Minibinder variants against a YCII-related domain-containing protein from Pseudomonadota

Target sequence: MAKFLYVYHGSGKMPTSDSERKAMTDAWTDWFGKLGSAVVERGNPVGMSKTVLPGGKVENNGGSNPTGGYSIIEARDIDEAAEKAKGCPMLAMPNCNVEIAPIINMMG

Starting binder: SEAEERAYEKIYEFQQEFEEESKKQLKIRDKEEANKFVNKAIERFEEIIKPLPKEDQDRAQNIFGMQILMFELGMQ

Predicted starting complex, target first:
Amino acid sequence: MAKFLYVYHGSGKMPTSDSERKAMTDAWTDWFGKLGSAVVERGNPVGMSKTVLPGGKVENNGGSNPTGGYSIIEARDIDEAAEKAKGCPMLAMPNCNVEIAPIINMMG
Amino acid sequence: SEAEERAYEKIYEFQQEFEEESKKQLKIRDKEEANKFVNKAIERFEEIIKPLPKEDQDRAQNIFGMQILMFELGMQ
């Protein structure tokens, strides 16, 4: 088993009404439940970011594809990790994606 | 622009305030009060980002939406 970083990216307004937010919360709860013990960390949201560029320039808003949060998931390989990510409720929104990268264990 | 820069400054301040209040709400765990907190925060955030270009508003809304989601998951 290997660990994978799921990075949630997107733009566009998340649901704001009481009922829409509850539906989204329920959907994420269900998805994490289906992942079960594969969920190493549900993760944390991240706030509005800054980007430091070559030469030291600092830009707001994390550039063109800012991160909004992350999770850490176990899977056999990256193909299984990607398959597991297909159920993510964030993907119901047109300008959102889940980036999947293996976490490389560099124990010395 | 100056108006855009001031909006970003308010966003960073807002994020700290939201985090601090979220921690209090997660200790109290009163779901009705938490929902009032979230709804008020949504309205305030929408006002703060108005000076930004639409594209920046969309990105900011999505990022704040993830904060709300993770808060509400923690309240369950």

All structures and binding outcomes here were predicted by a model, and none was measured.

1. Glycine in place of binder Asn62, with valine in place of Ile63, left predicted binding about unchanged. Gly62 lost asparagine's hydrogen bonds to the backbone of target Ser11 and Gly12, while Val63 kept target Gly47 and Met48 but no longer reached Pro66. These losses appeared tolerable, and the start remained the running best.

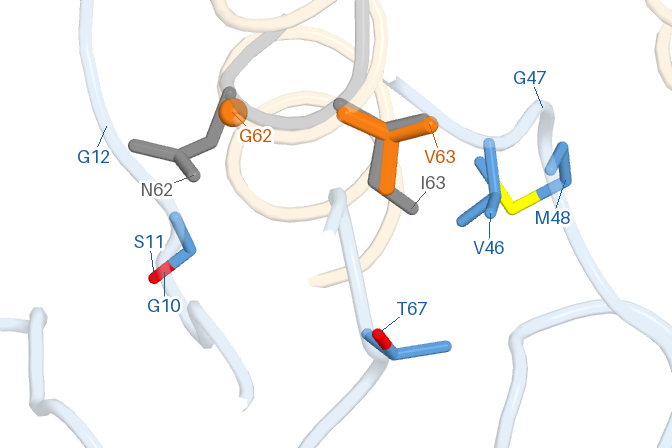
Glycine for Asn62 and valine for Ile63 (old side chains gray, new orange), near target Ser11, Gly12 and Met48 (blue). Here and below, any dashes link polar atoms that lie close in one sampled model; the discussion ignores those that don't recur across predictions.

2. With tyrosine in place of Ile11 and aspartate in place of Ile68, predicted affinity was far lower. Tyr11 still lay against target Met48, and Asp68, like isoleucine, only grazed target Arg21. Nearby, binder Tyr12 exchanged hydrogen bonds to target Ser49 and Asn60 for bonding to Met48. The contacts did not clearly explain so large a drop.

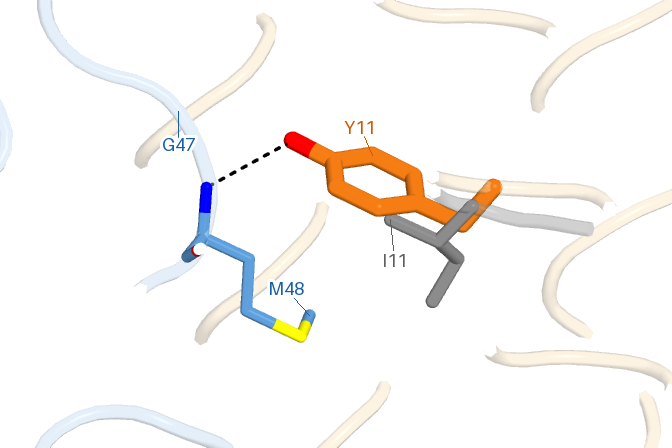
Tyrosine in place of Ile11, beside target Gly47 and Met48.

3. The variant with lysine in place of Gln15 and tyrosine in place of Gln61 scored far below the running best. Lys15 lost glutamine's packing and backbone hydrogen bond with target Met48, and binder Tyr12 lost contacts along target Met48 to Lys50. Tyr61 kept target Lys13 and added Thr16. A loosened first helix may have contributed, but neither mutation was tested alone.

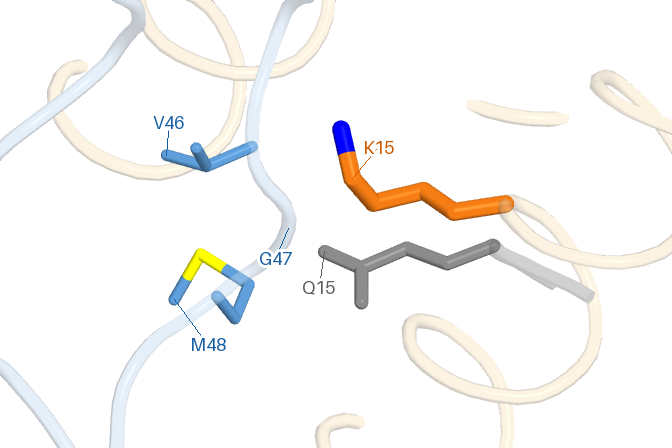
Lysine in place of Gln15, near target Val46, Gly47 and Met48.

4. Glutamine in place of Asn62 and methionine in place of Gly65 made little difference to the ranking. Gln62 traded hydrogen bonds to the target backbone for contact with target Met90, and Met65 rested on target Met14, which glycine had scarcely reached. The added packing may have offset the lost bonds.

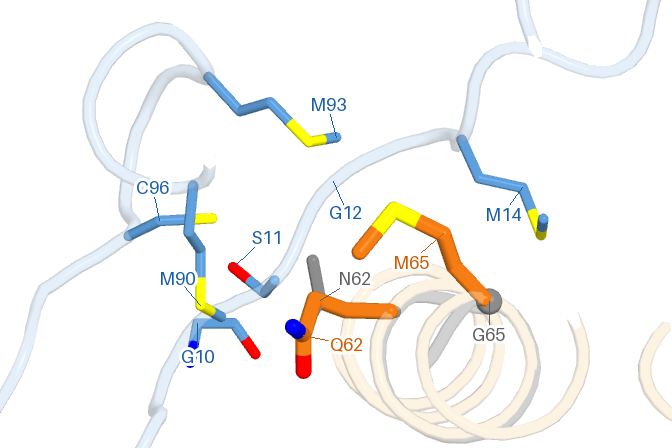
Glutamine for Asn62 and methionine for Gly65, with target Ser11, Met14 and Met90.

5. Lysine in place of Arg59 improved predicted binding and was carried forward. Lysine preserved the positive charge, the hydrogen bond to the backbone of target Gly63 and the packing against Pro66. Binder Leu69 gained contact with target Met14, but the contacts at position 59 did not explain the gain.

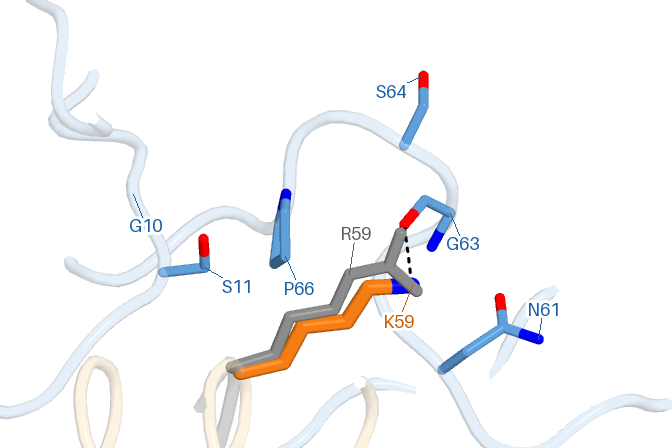
Lysine in place of Arg59, near target Gly63 and Pro66.

6. Isoleucine in place of Ala60, together with lysine in place of Leu73, ranked far lower. Ile60 made fuller contact with target Met48, but Lys73 lost leucine's packing against target Trp28 and sat close to Arg42. Binder Asn35 also lost its hydrogen bonds to target Asp18 and Arg21. Replacing a hydrophobic contact with charge repulsion was a plausible cause, though not an isolated one.

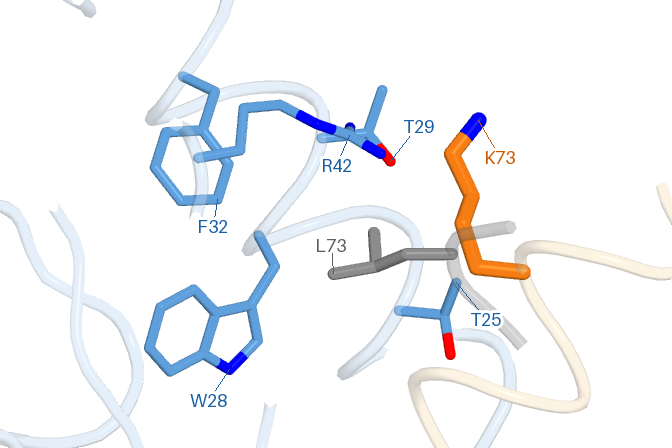
Lysine in place of Leu73, among target Thr25, Trp28 and Arg42.

7. Arginine in place of Met66 scored about level with the running best. It kept methionine's contacts with target Tyr8 and Gly68 and lost those with Trp28 and Met90. Its long aliphatic stem may have partly stood in for methionine.

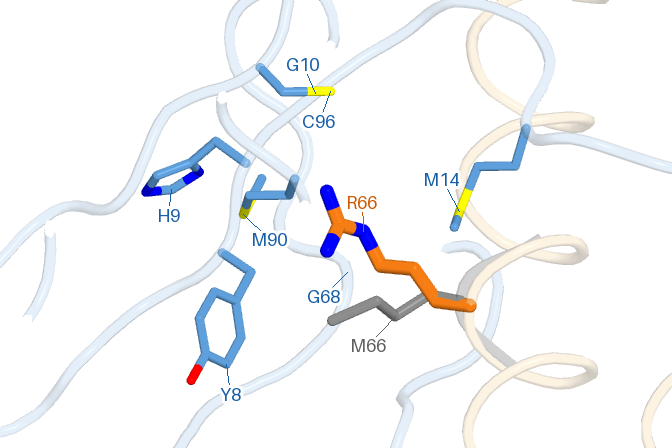
Arginine in place of Met66, with target Tyr8, Gly68 and Met90.

8. With glutamate in place of Asn62, predicted binding was reduced. Glu62 still touched target Gly10 and Ser11 but lacked asparagine's backbone hydrogen bonds, and binder Glu46 lost its salt bridge to target Lys13. Variants with glycine or glutamine here had shed the same hydrogen bonds without penalty, so the negative charge seemed the likelier problem.

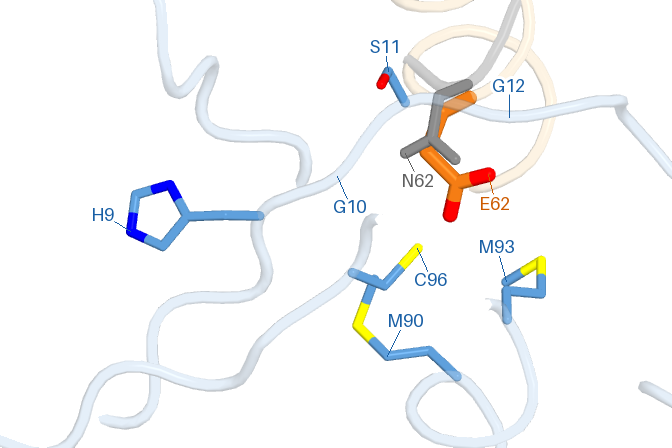
Glutamate in place of Asn62, beside target Gly10, Ser11 and Gly12.

9. Phenylalanine in place of Glu46 gave higher predicted affinity and joined Lys59 in the running best. The salt bridge to target Lys13 gave way to ring packing against Met14 and Thr16, and binder Ile42 and Phe45 also gained contact with that methionine. This hydrophobic cluster apparently outweighed both the salt bridge and the hydrogen bonds that binder Asn62 lost.

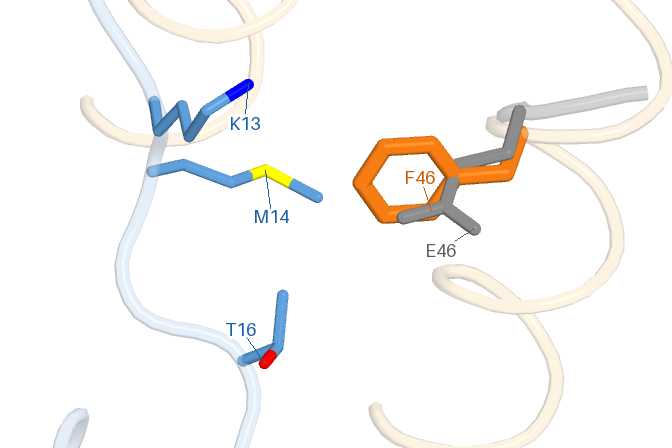
Phenylalanine in place of Glu46, near target Lys13, Met14 and Thr16.

10. Valine in place of Ile63, paired with phenylalanine in place of Met70, scored above the running best, and both were kept. Val63 retained target Gly47 but lost Met48. Where methionine had touched target Arg42 and Pro45, Phe70 lay along Gly43, Asn44 and Pro45. Binder Lys59 gained a hydrogen bond to the backbone of target Asn61. A flat ring may have suited the glycine and proline loop, but neither mutation could be credited alone.

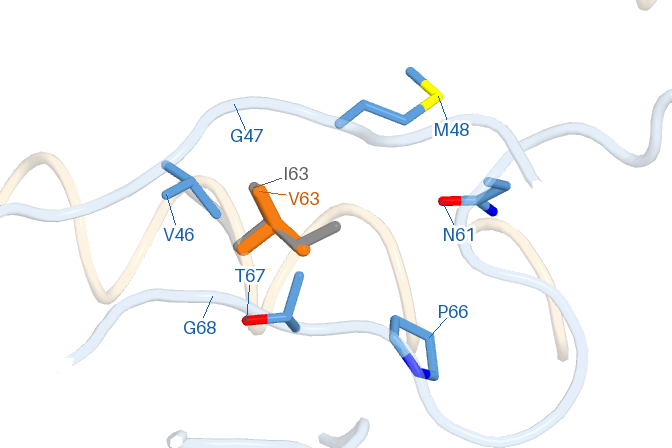
Valine in place of Ile63, with target Gly47, Met48 and Asn61.

11. Leucine in place of Gln15 and asparagine in place of Val63 left predicted affinity about the same. Leu15 only brushed target Met48, losing the backbone hydrogen bond. Asn63 added hydrogen bonds to target Asn61 and the backbone of Val46, Gly47 and Thr67, while binder Asp56 lost its bonds to target Asn61. Gains and losses may have cancelled.

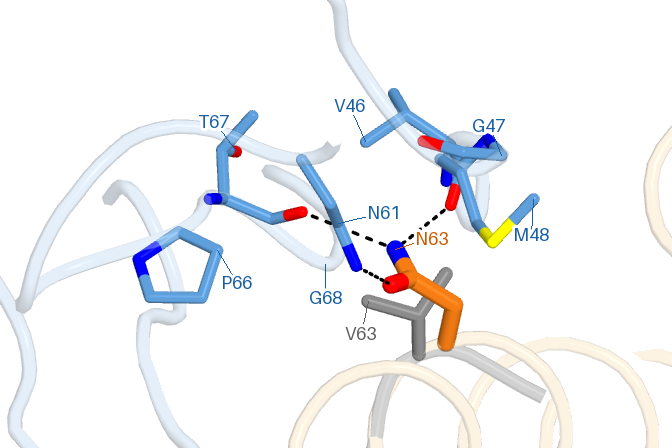
Asparagine in place of Val63, among target Val46, Gly47, Asn61 and Thr67.

12. For glutamine in place of Ala60, predicted binding was essentially unchanged. Alanine had hardly reached target Asn61, whereas glutamine hydrogen-bonded to it and leaned on Met48. Binder Lys59 and Gln15 lost interactions with those same residues, suggesting that contacts had merely been redistributed.

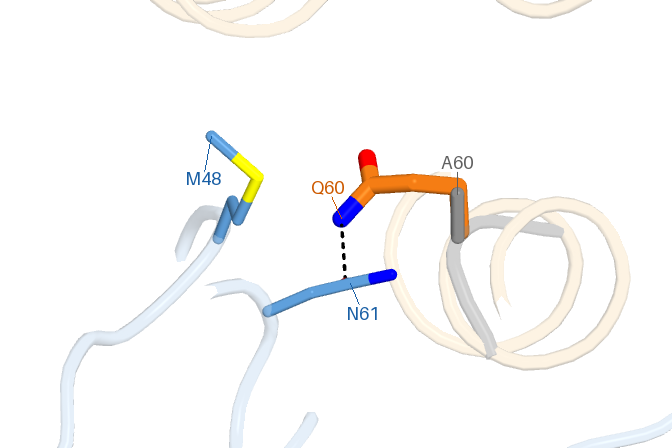
Glutamine in place of Ala60, beside target Met48 and Asn61.

13. Tyrosine in place of Phe70 ranked alongside the running best. The ring kept its packing, and the hydroxyl group allowed hydrogen bonds to the backbone of target Arg42 and target Tyr70. The cost of desolvating that group, or packing lost elsewhere, may have absorbed any benefit.

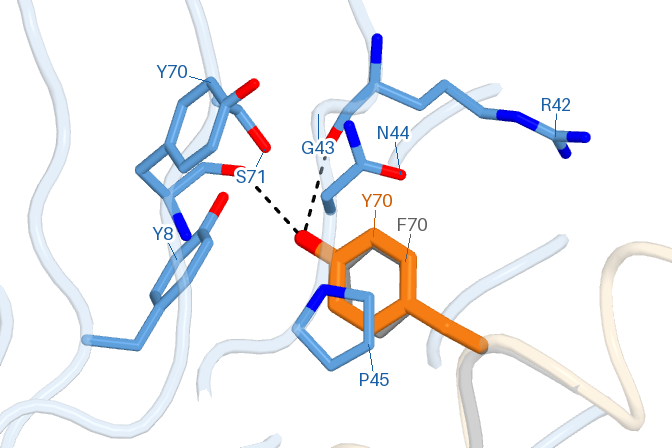
Tyrosine in place of binder Phe70, near target Arg42, Pro45 and Tyr70.

14. With glutamine in place of binder Tyr8 and valine in place of Leu69, the ranking hardly moved. Gln8 lost target Met48 but kept Asn60 and hydrogen-bonded to Asn61. The shorter Val69 held target Trp28 but lost Met24. New contacts from binder Ala60 and Val63 to target Met48 perhaps compensated.

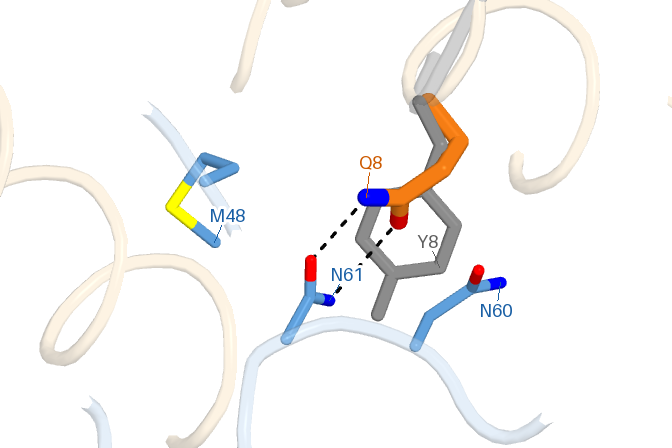
Glutamine in place of binder Tyr8, with target Met48, Asn60 and Asn61.

15. Leucine in place of Tyr12 had no clear effect on predicted affinity. It stayed against target Met48 but gave up tyrosine's hydrogen bond to that residue's backbone and its contact with target Lys50. Hydrophobic cover for the methionine seemed sufficient here.

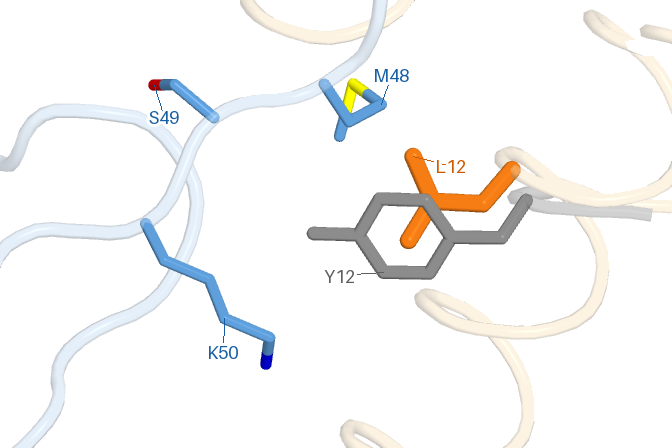
Leucine in place of Tyr12, beside target Met48, Ser49 and Lys50.

16. Arginine in place of Asn35 roughly tied with the running best. Hydrogen bonds to target Asp18 and Arg21 were replaced by packing and a salt bridge with Asp18, apparently an even exchange of polar interactions.

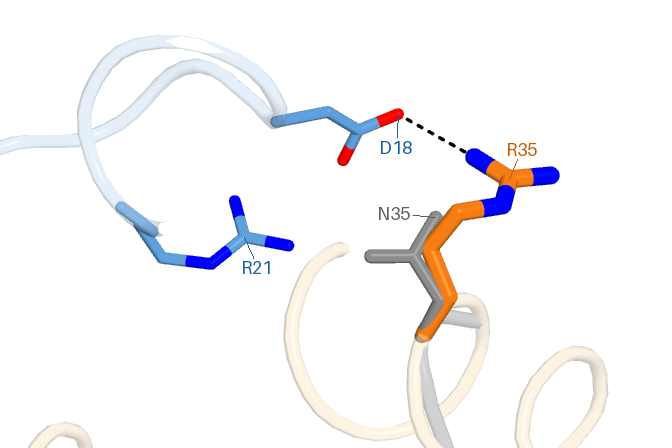
Arginine in place of Asn35, near target Asp18 and Arg21.

The overall best was variant 10, which carried Phe46, Lys59, Val63 and Phe70. It ranked far higher than the start, and its interface was predicted with confidence.

Final binder: SEAEERAYEKIYEFQQEFEEESKKQLKIRDKEEANKFVNKAIERFFEIIKPLPKEDQDKAQNVFGMQILFFELGMQ

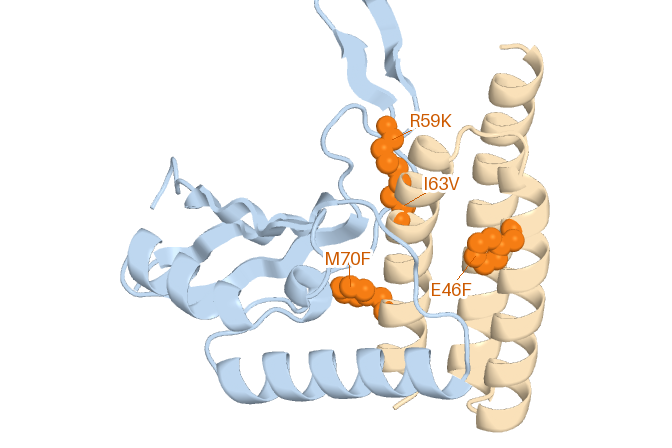
The final complex, with the target pale blue, the binder pale orange and side chains that differ from the start as orange spheres.

The predictions favored hydrophobic packing against the target's loops: phenylalanine at binder position 46, clustered with Ile42 and Phe45 around target Met14, and phenylalanine at 70 along target Gly43 to Pro45, in combination with valine at 63. They preferred lysine to arginine at 59. Binder Met66, Leu69 and Leu73 covered target Trp28, binder positions 8, 11, 12 and 15 surrounded target Met48, and polar side chains at 35 and 39 met target Asp18 and Arg21. Several of these sites tolerated substitution, but new hydrogen bonds at 60, 63 or 70 brought no net predicted gain.

The predictions disfavored glutamate at binder position 62, where neutral residues were accepted. Lysine at 15, aspartate at 68 and lysine at 73, near target Arg42, also looked worth avoiding, although each was tested only alongside another mutation.